# A nanobody against the DUF424 domain-containing protein of Sulfolobaceae

The binder covers a surface of this DUF424 domain-containing protein built mostly from strands, with a short stretch of helix, a loop and the end of the chain also taking part. Aromatic and aliphatic side chains make up much of it. Every structure and binding outcome here comes from computation, and none from experiment.

Target: MKVSLNIIRREGYVFVNICEPELIGKTFKEGEVNLVINKEFYEGQEVSLDYAFSLLDEANVVSIVGNKIIEEAVKRGFLKEEGVISIQGVKFAQIYNM

Starting nanobody: EVQLVESGGGLVKPGGSLRLSCAASGFTFSDYVMAWFRQAPGKEREFVSAINYLGSSKYADSVKGRFTISRDNAKNSLYLQMNSLRAEDTAVYYCAAIRLDINGEPTEYWGQGTLVTVSS

Numbering is sequential along each chain and follows no antibody scheme. Each step mutates the working design, meaning the best binder so far, and is compared with it.

## 1. N103G

Binder Asn103, in CDR3, rests against target Val36 and hydrogen-bonds to its backbone. N103G seems to diminish predicted affinity. The variant cannot be placed reliably, and the starting design stays. Glycine probably forfeits the side-chain hydrogen bond and loosens the loop.

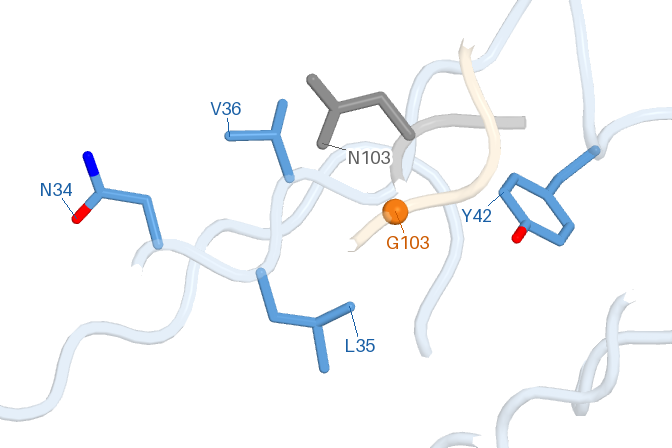
N103G, with the old side chain in gray, the new residue in orange, and target Asn34, Leu35, Val36 and Tyr42 in blue. Only one of the repeated predictions is pictured each time, with dashes for its possible hydrogen bonds; a bond that most other predictions lack is treated as absent in the text.

## 2. K58M and N103V

Binder Lys58, in CDR2, lies against target Met98, while binder Asn103 bonds to the backbone of target Val36. K58M with N103V is likely a setback and is dropped. No dependable pose emerges. Valine cannot supply the amide's hydrogen bond, though either mutation could be responsible.

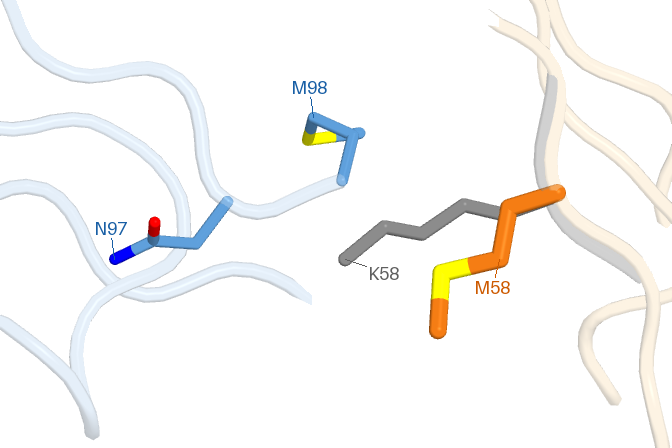
K58M, laid onto the earlier pose, beside target Asn97 and Met98.

## 3. N52R

Binder Asn52, in CDR2, has no consistent contact with the target. From what the model says, N52R likely enhances binding greatly, and it enters the working design. Arg52 lies against target Tyr96, and binder Ala50 now meets target Met98. The longer side chain plausibly reaches a ring that asparagine cannot, and arginine's flat, charged tip suits aromatic partners.

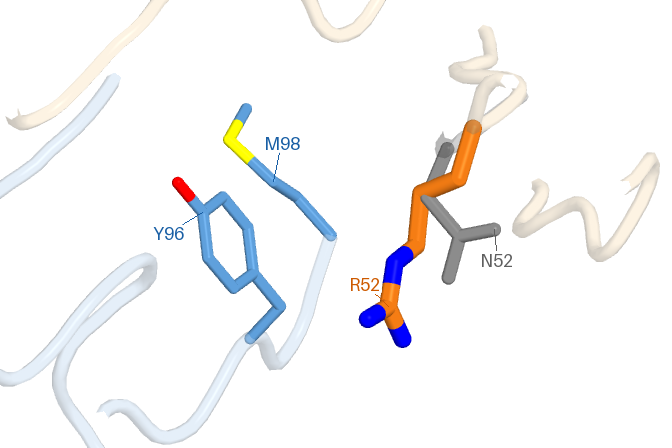
N52R beside target Tyr96 and Met98.

## 4. I98V and G104V

In CDR3, Ile98 sits among target Tyr13, Phe15 and Met98, and the backbone of binder Gly104 bonds to target Asn17. Relative to the working design, I98V with G104V is predicted to be strongly detrimental to binding. The pair yields no trustworthy pose and is discarded. I98V may underfill a hydrophobic patch, and G104V may crowd the loop or strain its backbone, but their effects cannot be separated.

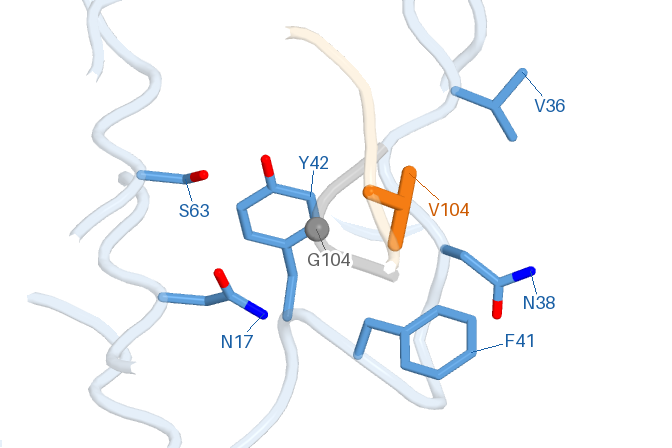
G104V, laid onto the earlier pose, among target residues including Asn17, Phe41 and Tyr42.

## 5. Y53H

Binder Tyr53, in CDR2, touches target Tyr96 in the starting design but has no steady partner once Arg52 is present. With Y53H, the binder is expected to bind the target more readily, and the mutation is kept. His53 makes no lasting contact either, so the contacts do not explain the gain.

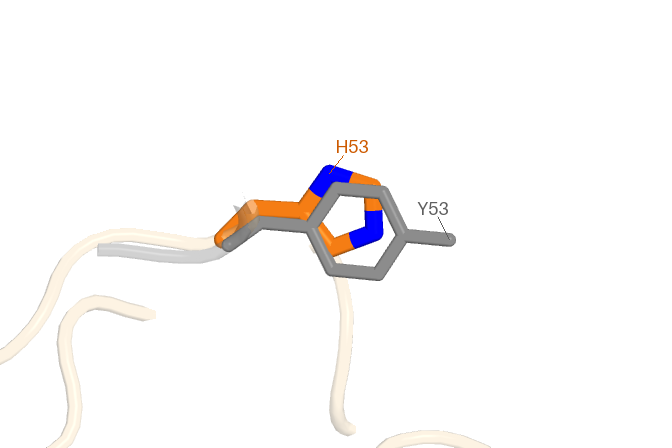
Y53H, with no target residue near enough to draw.

## 6. S56G

Binder Ser56, also in CDR2, has no regular partner on the target. S56G seems to leave modelled affinity about intact. Glycine likewise finds no partner, as suits a position outside the interface. The working design retains serine.

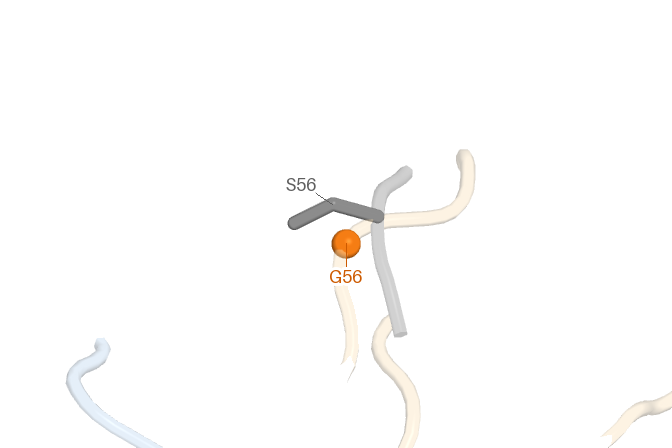
S56G, with no target residue within drawing range.

## 7. H53W and L54D

Neither His53 nor Leu54 in CDR2 engages the target consistently. H53W with L54D is likely an improvement, and both are carried forward. Trp53 rests on target Tyr96, while binder Asp54 finds no steady partner. Binder Val33 regains target Met98, and framework Glu44 comes near the like charge of target Glu11. Packing by the large indole ring is a plausible source of the gain, but replacing a possibly exposed leucine may also help.

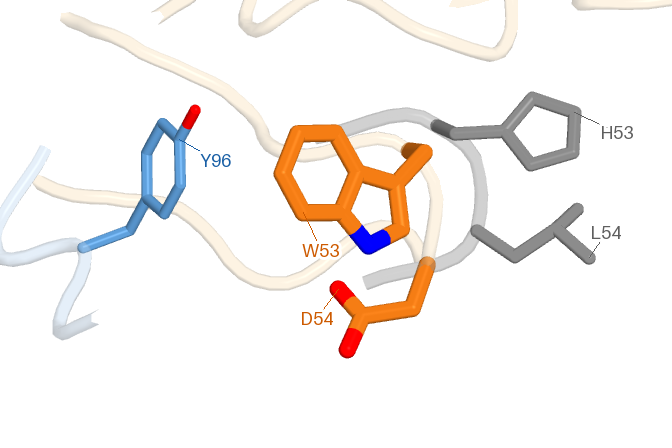
H53W and L54D, shown with target Tyr96.

## 8. G104F and E105M

In CDR3, Gly104 bonds through its backbone to target Asn17, and binder Glu105 leans on target Phe41 in the helix. From what the model says, G104F with E105M likely diminishes binding sharply. The variant has no credible placement and is set aside. As in step 4, there may be no room for bulk at position 104, although neither step tests that alone.

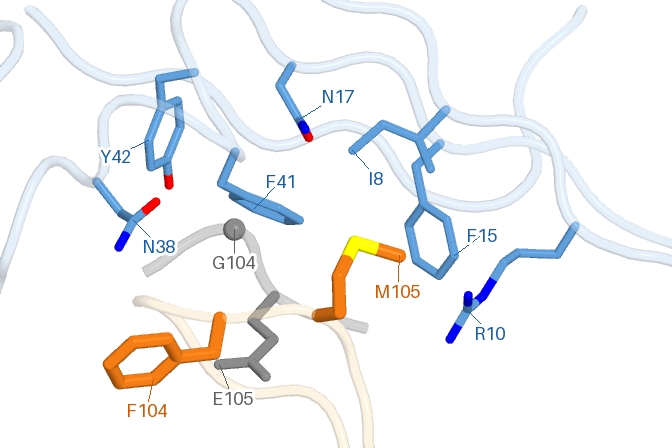
G104F and E105M among target residues including Phe15, Asn17, Phe41 and Tyr42.

## 9. V33I

Binder Val33, in CDR1, touches target Tyr96 and Met98. Relative to the working design, V33I is likely detrimental to computed binding, so valine stays. Ile33 keeps Tyr96 but loses Met98. Binder Leu100 also loses its backbone bond to target Tyr96, and binder Glu108 its packing against target Tyr13 and Phe15. The extra carbon may shift how the whole binder sits.

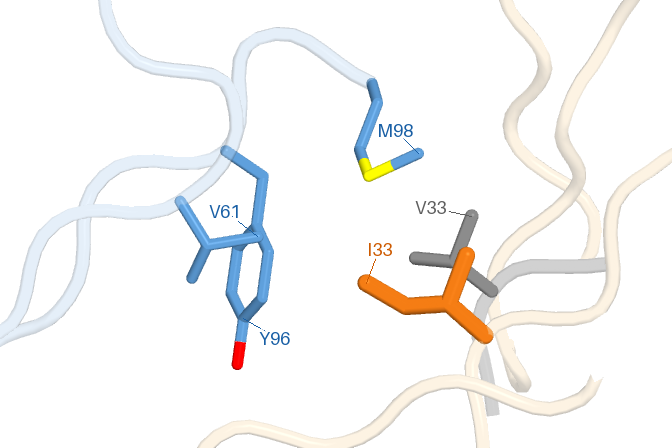
V33I beside target Val61, Tyr96 and Met98.

## 10. R52I and N103V

Binder Arg52 lies against target Tyr96, and binder Asn103 holds the backbone of target Val36. With R52I and N103V, the binder is predicted to bind far less readily. Its position on the target is uncertain, and neither mutation is kept. The branched replacements probably sacrifice both arginine's reach and asparagine's hydrogen bond, with the share of each unknown.

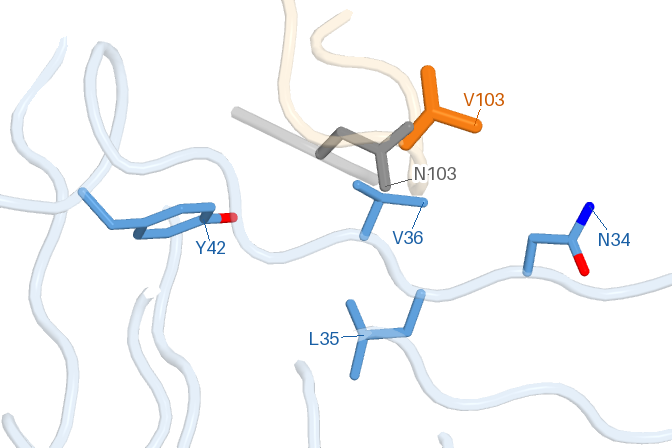
N103V beside target Asn34, Leu35, Val36 and Tyr42.

## 11. L100R

Binder Leu100, in CDR3, nestles against target Phe15 and Val61, and its backbone bonds to target Gln94 and Tyr96. L100R seems to diminish predicted affinity severely and is rejected. Arg100 only grazes Gln94 and Tyr96. Binder Asp101 picks up a backbone bond to target Gln94, but binder Val33 and Glu108 lose target Met98 and Phe15, respectively. A long, charged side chain probably cannot settle into this hydrophobic spot.

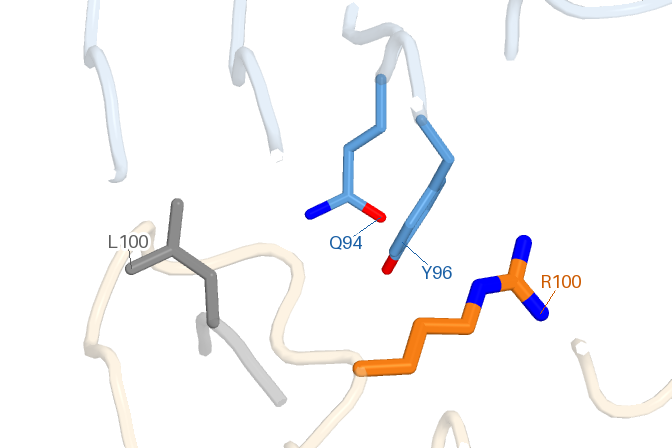
L100R, with the old binder laid onto the new pose, beside target Gln94 and Tyr96.

## 12. P106Y

Binder Pro106, in CDR3, fits among target Ile8, Phe15 and Phe41. P106Y is likely a major setback, so proline stays. No convincing complex is predicted. Tyrosine is probably too large for the space, and it lacks the backbone ring that may hold the loop in shape.

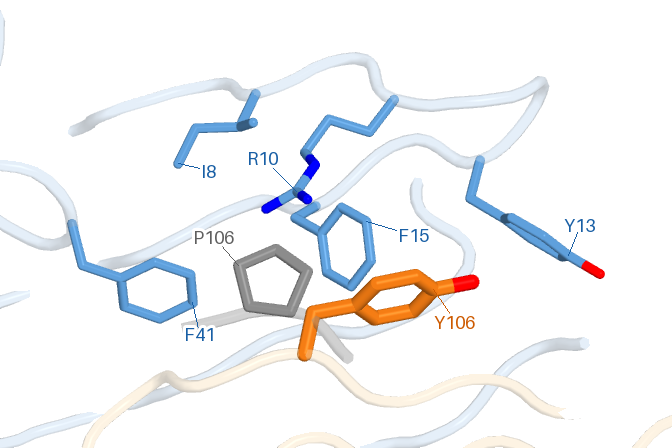
P106Y among target Ile8, Arg10, Tyr13, Phe15 and Phe41.

## 13. N103L and E108F

Binder Asn103 bonds to target Val36. Further along CDR3, Glu108 touches target Phe15, forms a salt bridge with target Arg10 and hydrogen-bonds to target Tyr13. By the model's account, N103L with E108F likely diminishes binding greatly. The pair gives no reliable pose and is dropped. Both mutations remove polar groups that have partners, so either could contribute.

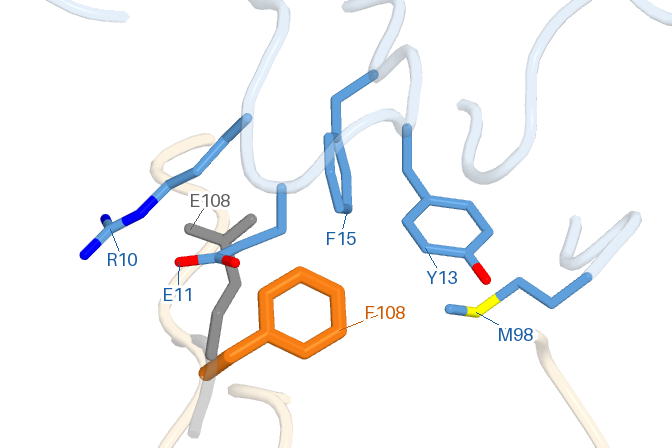
E108F beside target Arg10, Glu11, Tyr13, Phe15 and Met98.

## 14. N103P

Binder Asn103 still supplies packing and a hydrogen bond at target Val36. Relative to the working design, N103P is predicted to be highly detrimental to binding and is not kept. The pose is unresolved. Like every replacement tried here, proline lacks the side-chain amide, and it may also bend the loop unfavorably.

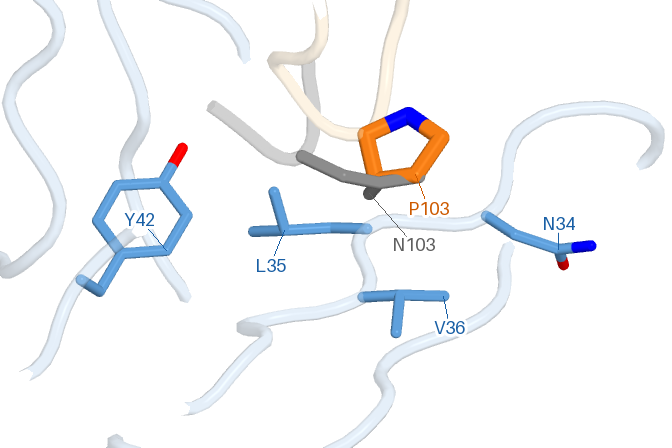
N103P beside target Asn34, Leu35, Val36 and Tyr42.

## 15. R52Y and D101R

Binder Arg52 contacts target Tyr96, while Asp101 in CDR3 only brushes target Ser63, Phe92 and Gln94. With R52Y and D101R, the binder is expected to bind much less readily, and the working design stands. Tyr52 still meets target Tyr96 and adds hydrogen bonds to the backbone there and at target Met98. Binder Arg101 skims target Ser63 and Gln94, and binder Leu100 gains target Val62 and Ser63. However, binder Val33 loses target Met98, and binder Asn103 its bond to target Val36. Those losses may outweigh the gains, though neither mutation can be singled out.

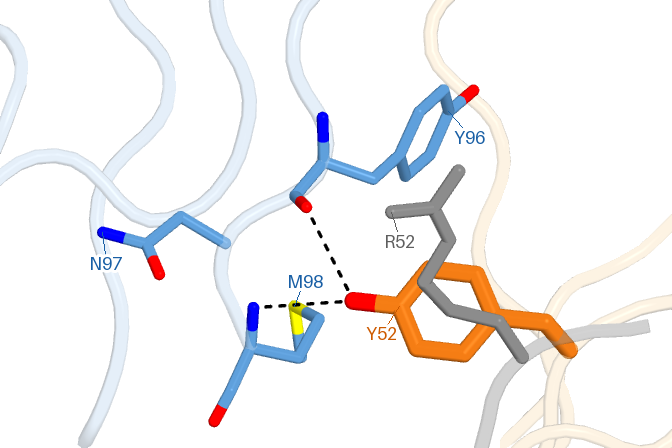
R52Y beside target Tyr96, Asn97 and Met98.

## 16. E108W

Binder Glu108 pairs with target Arg10, bonds to target Tyr13 and touches target Phe15. E108W seems to leave computed affinity roughly intact, and glutamate is retained. Trp108 lies against target Glu11, Tyr13 and Phe15. Binder Phe47, Arg52 and Leu100 gain target Tyr13, Met98 and Ser63, respectively, while framework Arg45 lets go of target Glu11 and the like-charge approach of binder Glu44 disappears. New packing may offset the lost polar bonds. This tolerance hints that N103L is the costlier half of step 13.

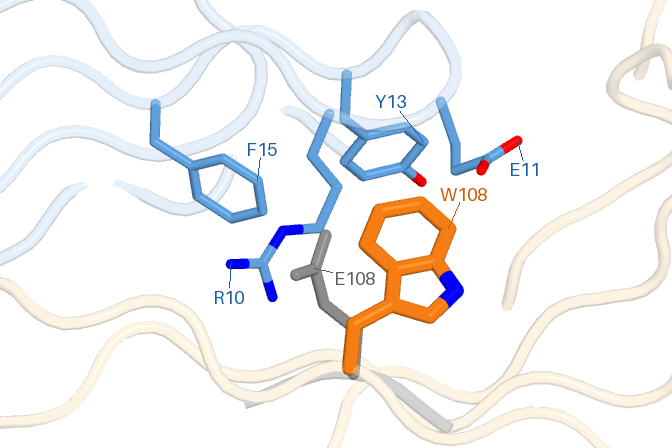
E108W beside target Arg10, Glu11, Tyr13 and Phe15.

## The resulting design

The highest-ranked design is the one from step 7. It differs from the start by N52R, Y53W and L54D, is predicted to bind far better, and has a confidently modelled interface.

Final nanobody: EVQLVESGGGLVKPGGSLRLSCAASGFTFSDYVMAWFRQAPGKEREFVSAIRWDGSSKYADSVKGRFTISRDNAKNSLYLQMNSLRAEDTAVYYCAAIRLDINGEPTEYWGQGTLVTVSS

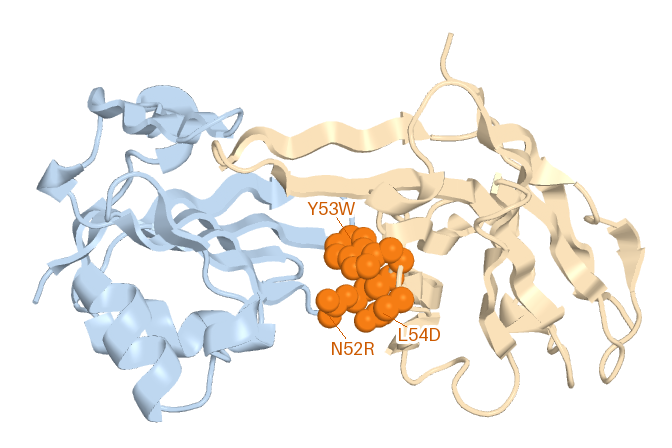
The whole final complex, with the target in pale blue, the binder in pale orange and side chains that differ from the start as orange spheres.

## What this target wants from a binder

The predictions favor a CDR3 with closely fitting hydrophobic side chains. Binder Ile98, Leu100 and Pro106 surround target Phe15, and binder Ile102, never varied here, covers target Leu35 and Phe92. Asparagine is preferred at binder position 103, apparently for its bond to the backbone of target Val36. Glycine is the safest choice at 104, though that evidence comes only from paired mutations. Position 108 accepts either glutamate or tryptophan.

The predicted gains all come from CDR2, which faces target Tyr96 and Met98. The favored binder combination is the long, cationic Arg52 with aromatic Trp53 and polar Asp54, supported by the compact Val33 in CDR1.

The models argue against arginine at binder position 100, a bulky ring at 106, extra size at 33 and loss of the amide at 103. A new contact is best judged against the whole interface, since a variant can add hydrogen bonds in one place and still rank far lower.